Editing an antibody Fv against a heavy metal transporter

An aspartate stands out on the otherwise alanine-rich helix at the centre of this site, with an arginine close by in the following loop. The target is a heavy metal transporter from Actinomycetes, possibly just one domain of it. Every structure and binding effect described here comes from prediction, and none has been measured.

Target sequence: MHTSEFVVQRMSCGGCETSVREAVSQLPGVTDVQVSAQSGRLVVTGQQPVDDAAVLAAVDAAGYRASSV

Starting Fv: VH: QVQLQESGPGLVKPSETLSLTCTVSGGSISGQLWSWIRQPPGKGLEWIGYILVGVTPNYNPSLRSRVTISVDTSKNQFSLKLSSVTAADTAVYYCARVLVSETTSSSPFDIWGQGTMVTVSS VL: DIQMTQSPSSLSASVGDRVTITCQASQDIDDDLNWYQQKPGKAPKLLIYDADTLETGVPSRFSGSGSGTDFTFTISSLQPEDIATYYCQQSHGGPRTFGLGTKVDIK

The predicted pose of the binder on its target:
Amino acid sequence: MHTSEFVVQRMSCGGCETSVREAVSQLPGVTDVQVSAQSGRLVVTGQQPVDDAAVLAAVDAAGYRASSV
Amino acid sequence: QVQLQESGPGLVKPSETLSLTCTVSGGSISGQLWSWIRQPPGKGLEWIGYILVGVTPNYNPSLRSRVTISVDTSKNQFSLKLSSVTAADTAVYYCARVLVSETTSSSPFDIWGQGTMVTVSS
Amino acid sequence: DIQMTQSPSSLSASVGDRVTITCQASQDIDDDLNWYQQKPGKAPKLLIYDADTLETGVPSRFSGSGSGTDFTFTISSLQPEDIATYYCQQSHGGPRTFGLGTKVDIK
């Protein structure tokens, strides 16, 4: 079990959390996604380390920007 | 070096489906965000949508009801289908890579194919 | 949708002149703005991202500035090979949108 942490910029609403969670959860190998609009925190869990570039791309696909912690 | 090349028929009849393929060479299609963009003759650019392998595509709301973007990882290709075309869909169609990194926030289109002209005509 | 208003629609200048193009967003887009050059019959080419960062290999005579809603693109000394149409484009929210372009010619 591996986790990776990110900060998502400008995520200020509940719909934002849902969009980000949905996009990131679809990535191959992801088993859990924790996201908070309040803190901007995104935690991605998988059986293997998830490709950080793919997470950044998924967050962009949801309409937001992320960086690694 | 990543390179993109559009391919597909240059002429499509009204009411039919426009179908294009972008071949990615010099890099993997996985883990990157890929886009289709079009430009009617003598006019500006319109974003159509983008795709990340394994994730539901995102489409321009103005086209969403007619657009499907898909990926074939075994061929390192992504594709565009635009249904029920009219003369208004006549344009040069480009595929492009969206640059996503920790050091940029504007996620530009940093690599473009050379474009393919599609004419919708009876 | 975020509308990008680009001006002027066209301009003519002499070799060596400073050229300025502006782009205004209909709402605050921070620095999520890109500039592209498109020569006739060619695909657009990325010149500037994050409002003011030059893409690799782009000549230093090109520059960008601004944040929020008002952005400026400058060619400090116009060259013959700079004849093209220039587009701004936002990626801050909603569908990605482009300005209508500025055609730059040499007089």
């Amino acid at each position: 079990m591996h986790t990776s942490e990110f900060v998502v910029q400008r995520m200020s609403c509940g719909g934002c959390e849902t969009s980000v969670r949905e996009a990131v959860s679809q990535l191959p190998g992801v088993t859990d996604v924790q996201v908070s609009a309040q803190s901007g925190r995104l935690v991605v869990t998988g059986q293997q380390p998830v490709d950080d570039a793919a997470v950044l791309a998924a967050v962009d696909a949801a309409g937001y920007r992320a960086s690694s912690v | 070096q990543v390179q993109l090349q559009e391919s597909g028929p240059g002429l499509v009849k009204p009411s039919e489906t426009l179908s294009l393929t972008c071949t990615v060479s010099g890099g993997s299609i996985s883990g990157q965000l890929w886009s289709w963009i079009r430009q009617p003759p003598g006019k500006g650019l319109e974003w159509i949508g983008y795709i990340l392998v394994g994730v539901t595509p995102n489409y321009n709301p103005s086209l969403r009801s007619r657009v499907t973007i898909s990926v074939d990882t075994s061929k390192n290709q992504f594709s565009l289908k635009l249904s029920s075309v009219t003369a208004a869909d006549t344009a040069v169609y480009y595929c492009a890579r969206v640059l996503v990194s920790e050091t940029t926030s504007s996620s530009p289109f940093d690599i473009w194919g050379q474009g393919t002209m599609v004419t919708v005509s009876s | 949708d975020i509308q990008m208003t680009q001006s002027p629609s066209s301009l003519s200048a002499s070799v060596g002149d400073r050229v300025t193009i502006t782009c205004q967003a209909s709402q605050d887009i921070d620095d999520d703005l890109n500039w592209y050059q498109q020569k006739p019959g060619k695909a657009p080419k990325l010149l500037i991202y994050d409002a003011d960062t030059l893409e690799t290999g782009v000549p230093s005579r090109f520059s960008g500035s601004g944040s929020g809603t008002d952005f400026t693109f400058t060619i400090s000394s116009l060259q013959p090979e700079d004849i093209a149409t220039y587009y701004c484009q936002q990626s801050h929210g909603g569908p990605r949108t482009f300005g209508l372009g500025t055609k730059v010619d040499i007089k």

Numbering runs sequentially along each chain, rather than by an antibody scheme. Binder residues are marked VH or VL, and unmarked residues belong to the target.

That aspartate is Asp60, and the arginine is Arg65. At the start, VH covers the helix carrying Asp60 and reaches Gln26 and Leu27 on one side and the strand at Ser68 on the other. VL forms salt bridges with Asp60 and Arg10. Each trial is built on the best design so far and compared with it.

Trial 1 is VH L33K, in CDR-H1, where the leucine rests against Asp60. The edit is predicted to be severely damaging. No reliable bound structure emerges. Lysine might seem a natural partner for an aspartate, but Asp60 already pairs with VL Arg96, and another positive charge may be costly to bury there.

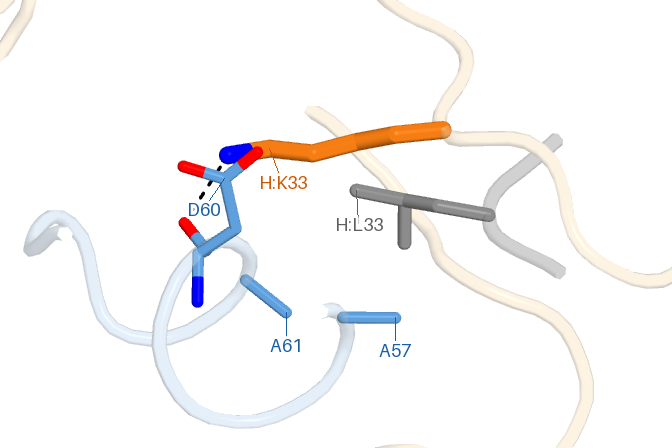
VH L33K beside Ala57, Asp60 and Ala61, with the old side chain gray, the new one orange and target residues blue. Throughout, dashed lines are the polar contacts of just the one model drawn; the text goes by what most predictions agree on, which may be fewer bonds.

Trial 2 is VH L52F, replacing a CDR-H2 leucine that lies against Leu27, Ala57 and Ala58. This variant is a much poorer predicted binder. Its placement on the target is uncertain, so I can only infer that a rigid ring is too bulky for this shallow hydrophobic patch.

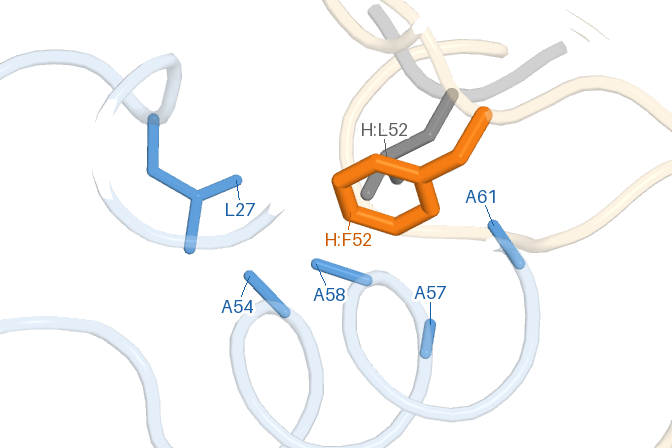
VH L52F with Leu27, Ala54, Ala57, Ala58 and Ala61.

Trial 3 makes VH L52I, at the same leucine over Leu27, Ala57 and Ala58. The edit is predicted to be highly advantageous and is carried forward. Isoleucine keeps the alanine contacts but leaves Leu27, while VH Glu102 loses some packing against Ser68. Those contacts do not explain the gain. Possibly a beta-branched side chain fits the helix more neatly or steadies its own loop.

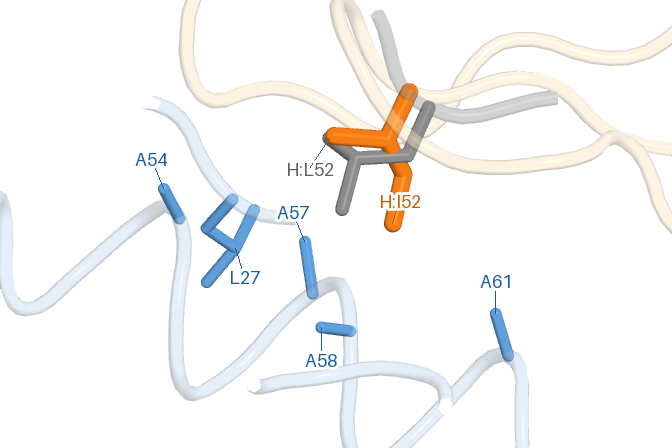
VH L52I with Leu27, Ala54, Ala57, Ala58 and Ala61.

Trial 4 combines VH G31S and VH E102L. The glycine only grazes Asp51, Ala53, Ala54 and Ala57, while the CDR-H3 glutamate lies along Leu56 and Ser67 and hydrogen bonds to Ser68. Together they are predicted to be very damaging. The complex cannot be modelled with confidence. Leucine cannot make the side-chain bond to Ser68, a plausible cause, but this trial does not separate the edits.

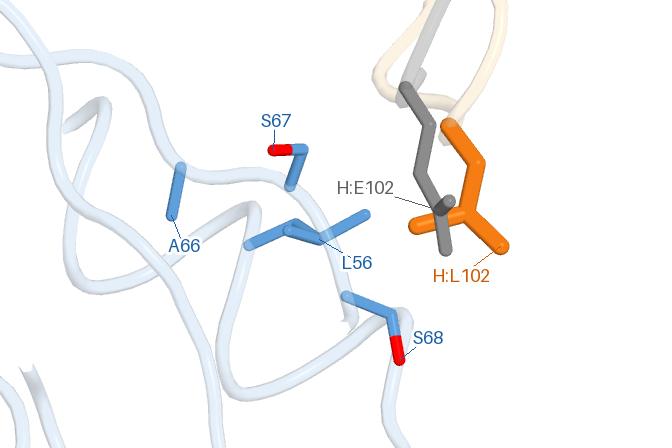
VH E102L with Leu56, Ala66, Ser67 and Ser68.

Trial 5 replaces two glycines, with VH G31L and VH G54Y. The first skims Asp51 and the nearby alanines, and the second hardly reaches Gln26 and Pro28. The result is a far poorer predicted binder. VH Leu31 meets Ala54, VH Tyr54 meets Pro28, and VH Tyr50 gains bonds to Asp60. However, VH Ile52 loses Ala58 and VH Glu102 loses Ser67, so the added bulk may shift the Fv out of its fit.

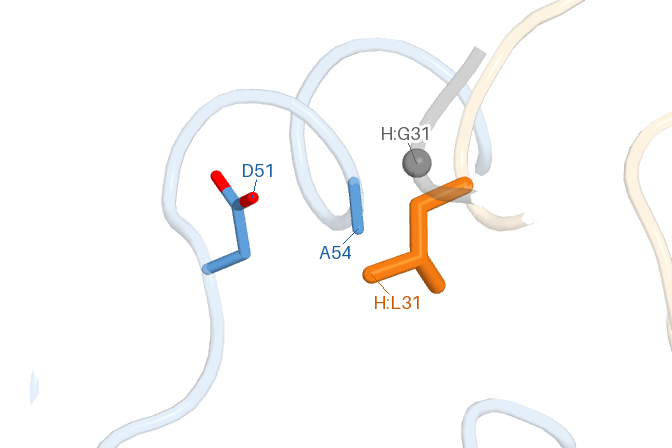
VH G31L with Asp51 and Ala54.

Trial 6 pairs VH G31S with VL H92Y. The glycine has only its faint contacts around Asp51, and the CDR-L3 histidine just brushes Arg10 and Gly63. The pair is predicted to be advantageous, and both edits are kept. VH Ser31 hydrogen bonds to Asp51 and nestles against Ala53 and Ala54, while VL Tyr92 lies against Arg10. A small hydroxyl suits a carboxylate, and an aromatic ring suits arginine, so either could contribute. This also casts suspicion on VH E102L in trial 4.

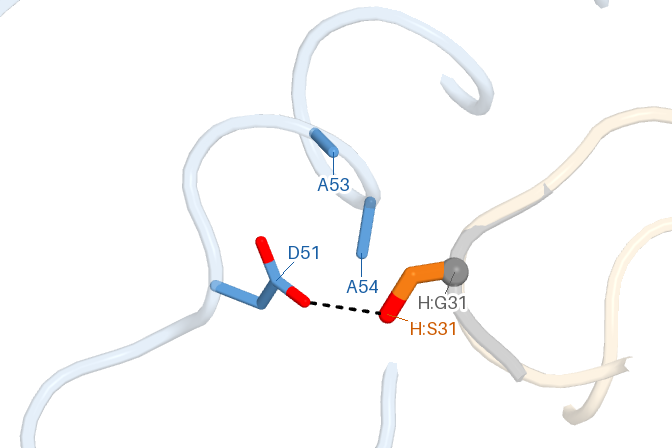
VH G31S with Asp51, Ala53 and Ala54.

Trial 7 tries VH E102R and VL R96K. The glutamate spans Leu56, Ser67 and Ser68, bonding to the last, and the arginine pairs with Asp60 despite lying near Arg65. Predicted binding suffers badly. There is no dependable structure to inspect. Reversing the charge could disrupt the strand contact, and lysine may not reproduce arginine's broad grip on Asp60.

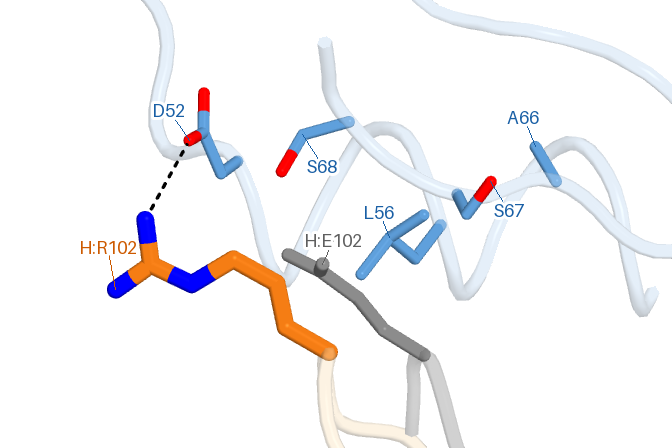
VH E102R with Asp52, Leu56, Ala66, Ser67 and Ser68.

Trial 8 makes VH Y50L and VH S105T. The tyrosine contacts Ala61 and bonds to its backbone, and the serine's backbone bonds to Arg65. These edits are predicted to be tolerated, with no clear gain, and are not kept. VH Leu50 still covers Ala61, and VH Thr105 keeps the backbone bond while adding packing on Arg65. New bonds to the target backbone appear elsewhere, but VL Asp32 loses its salt bridge to Arg10. Gains and losses may cancel.

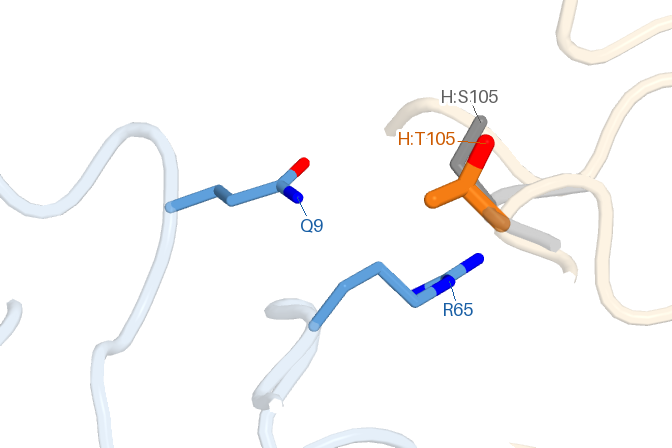
VH S105T with Gln9 and Arg65.

Trial 9 is VH E102D alone, shortening the side chain that runs past Leu56 and Ser67 to bond with Ser68. Conservative as it looks, it is predicted to be strongly damaging. Aspartate still touches Ser67 and bonds to Ser68, now including its backbone, but no longer packs against Leu56 or Ser68. Extra bonds from CDR-H2 do not compensate. Given the leucine and arginine variants too, this position seems to need glutamate's reach as well as its acidic tip.

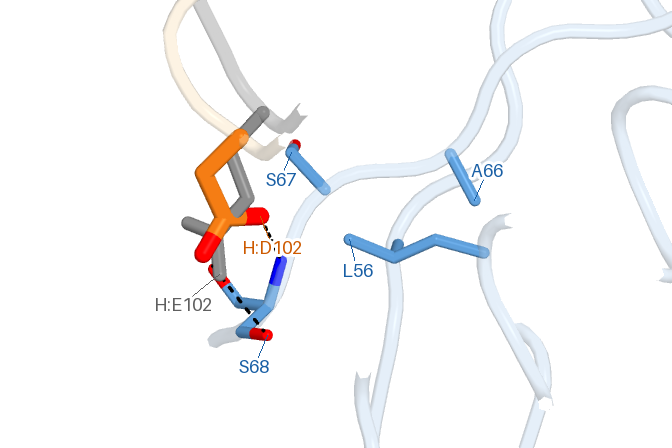
VH E102D with Leu56, Ala66, Ser67 and Ser68.

Trial 10 combines VH N58W and VL D30Q. The asparagine now makes only slight contact with Ala61, and the CDR-L1 aspartate forms a salt bridge with Arg10. This design is a better predicted binder and becomes the best design so far. VH Trp58 covers Ala23 and Ala61 and bonds to the Ala61 backbone, while VL Gln30 holds Arg10 through a neutral hydrogen bond. VH Ser31 and VH Leu33 also gain packing. The indole plausibly helps by covering exposed alanines while donating a bond.

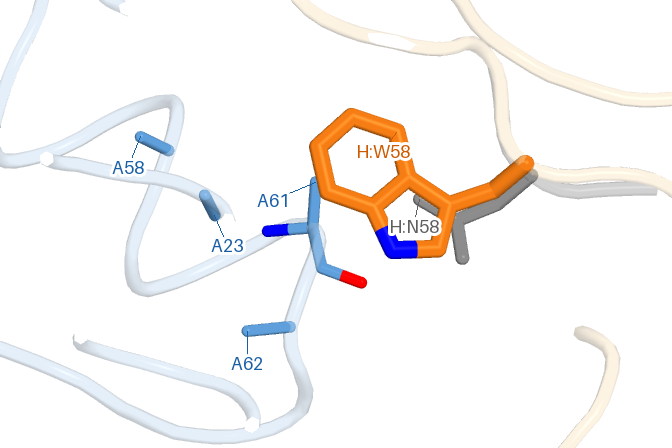
VH N58W with Ala23, Ala58, Ala61 and Ala62.

Trial 11 edits CDR-H3 with VH V98R and VH S105P. The valine is at the fringe of Asp60, and the serine bonds to Arg65 through its backbone. The combination is predicted to be heavily damaging. VH Arg98 gains a salt bridge to Asp60, VL Asp32 gains one to Arg65, and the proline leans on Arg65. Yet the hydrogen bonds to Arg65 from VH position 105, VH Ser107 and VL Ser91 all disappear. Proline may distort the loop, or the new arginine may crowd this network.

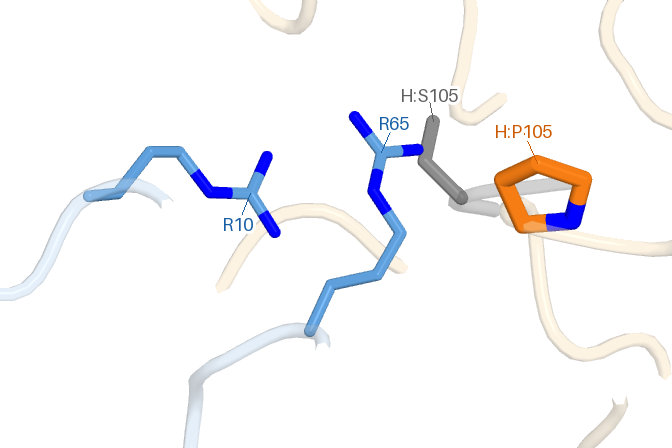
VH S105P with Arg10 and Arg65.

Trial 12 is VH S31H with VH L33I. The serine bonds to Asp51 and touches Ala54, and the leucine now sits against Ala61. Both together are predicted to be tolerated, leaving the best design so far unchanged. Histidine preserves the serine's contacts, and isoleucine spreads over Ala57, Asp60 and Ala61. Keeping a polar partner for Asp51 and an aliphatic residue on the helix appears sufficient.

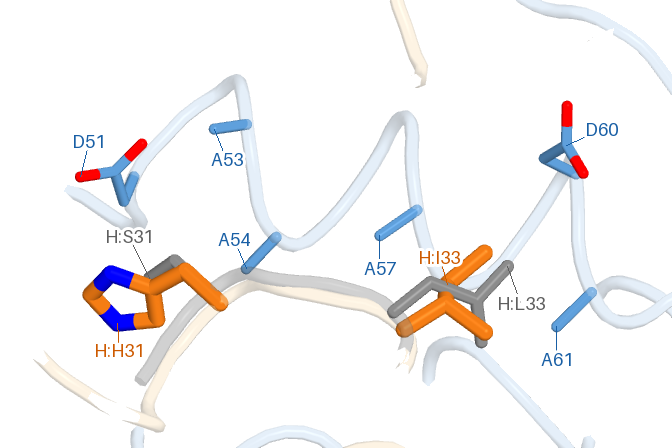
VH S31H and VH L33I with Asp51, Ala53, Ala54, Ala57, Asp60 and Ala61.

Trial 13 is the reversion VH W58N, removing the ring that covers Ala23 and Ala61 and bonds to the latter's backbone. It gives a poorer predicted binder. Asparagine scarcely reaches Ala61, and VH Leu33 loses that residue too. Since VL Gln30 stays, this isolates a benefit from tryptophan, while the glutamine's own effect remains unsettled.

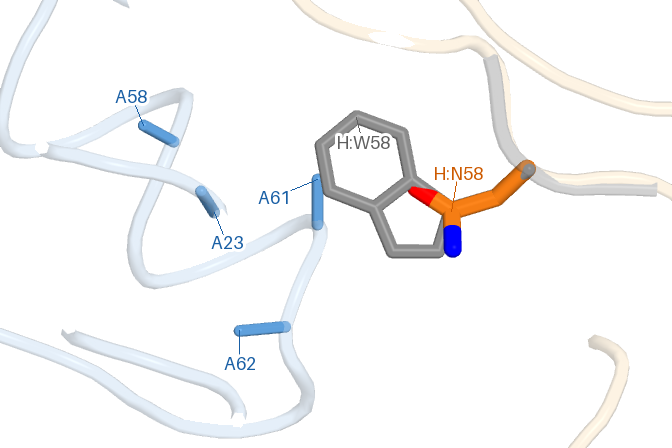
VH W58N with Ala23, Ala58, Ala61 and Ala62.

Trial 14 joins VH Q32R to VH W58N. The glutamine lightly touches Ala57, and the tryptophan lies over Ala23 and Ala61. This time the predicted damage is large. VH Asn58 manages the Ala61 backbone bond without the packing, and VH Arg32 only skirts Ala53 and Ala57. Comparison with trial 13 suggests the arginine adds a cost, perhaps by bringing an unpaired charge near the alanines.

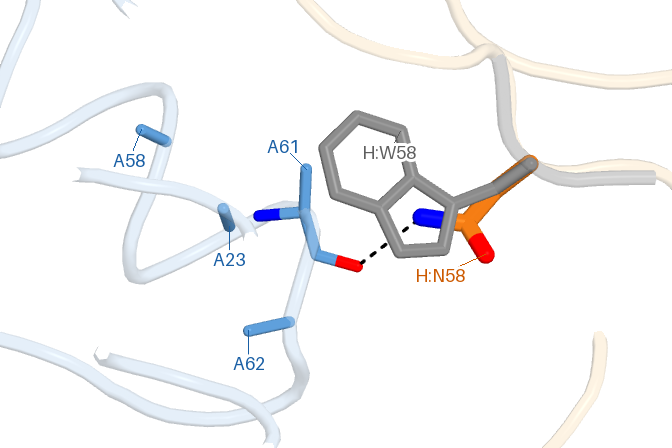
VH W58N, here made alongside VH Q32R, with Ala23, Ala58, Ala61 and Ala62.

Trial 15 makes VH Y50Q and VH S107G. The tyrosine rests on Ala61, and the serine hydrogen bonds to both Asp60 and Arg65. The variant is a much poorer predicted binder. No convincing binding arrangement is found. Glycine removes the bridging hydroxyl and may loosen CDR-H3, while glutamine offers Ala61 less hydrophobic cover, and either could be responsible.

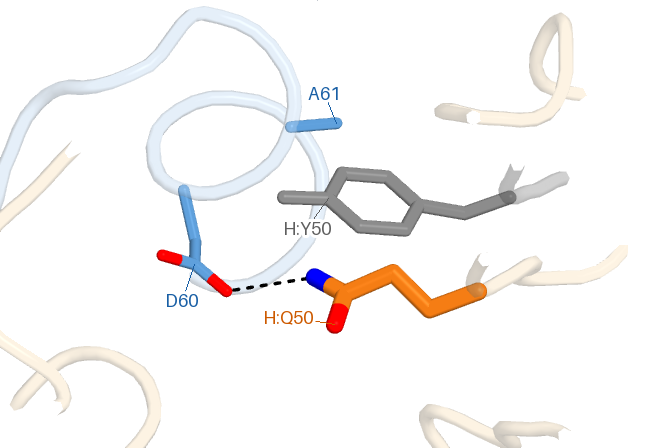
VH Y50Q with Asp60 and Ala61.

Trial 16 introduces VH Y50D and VH G54D, replacing the tyrosine over Ala61 and the glycine at the margin of Gln26 and Pro28. The pair is predicted to be damaging. VH Asp50 nearly loses Ala61, and although VH Asp54 reaches Pro28, VH Val55 leaves Leu27. The salt bridge from VL Asp32 to Arg10 also breaks. Carboxylates are probably a poor match for these largely nonpolar surfaces.

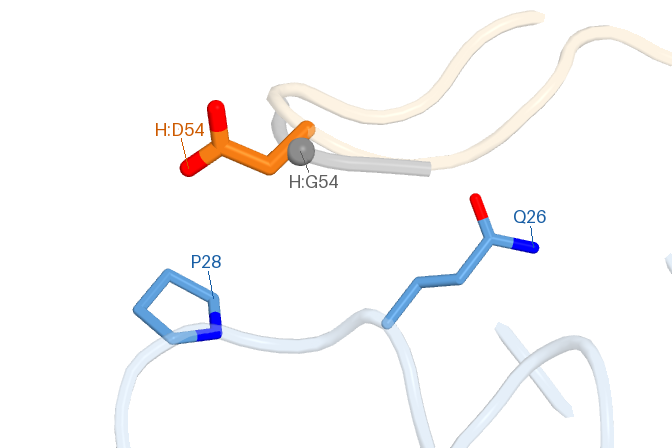
VH G54D with Gln26 and Pro28.

The best design overall is the one from trial 10, carrying VH G31S, L52I and N58W with VL D30Q and H92Y. It is a far better predicted binder than the start, and its interface is modelled confidently.

Final Fv: VH: QVQLQESGPGLVKPSETLSLTCTVSGGSISSQLWSWIRQPPGKGLEWIGYIIVGVTPWYNPSLRSRVTISVDTSKNQFSLKLSSVTAADTAVYYCARVLVSETTSSSPFDIWGQGTMVTVSS VL: DIQMTQSPSSLSASVGDRVTITCQASQDIQDDLNWYQQKPGKAPKLLIYDADTLETGVPSRFSGSGSGTDFTFTISSLQPEDIATYYCQQSYGGPRTFGLGTKVDIK

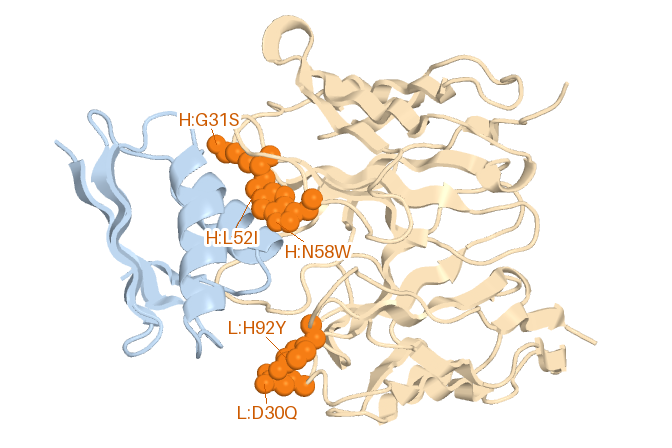
The whole final complex, with the target pale blue, the binder pale orange and side chains that differ from the start as orange spheres.

For this target, the predictions favor close hydrophobic cover over the alanines. The clearest evidence is for isoleucine at VH 52, against Ala57 and Ala58, and tryptophan at VH 58, across Ala23 and Ala61. They lean toward an aliphatic residue at VH 33 and tyrosine or leucine at VH 50. VH Val100 on the helix and VH Val55 and Thr56 beside Gln26 complete this face, though none was edited.

Around that patch, the predictions favor precisely placed polar groups: glutamate at VH 102 for Ser68, and serine or histidine at VH 31 for Asp51. They support preserving the network on Asp60 and Arg65 formed by VH Ser107, the backbone of VH 105, VL Ser91 and VL Arg96. Arg10 is served by VL Gln30, Asp32 and Tyr92. Much of this evidence comes from paired edits, so individual roles are less certain.

The predictions argue against phenylalanine at VH 52, a shorter acid at VH 102 and lysine at VH 33. More tentatively, they disfavor new arginines facing the helix, polar replacements at VH 50, replacing VH Gly54, and proline or glycine in the CDR-H3 positions that hold Arg65.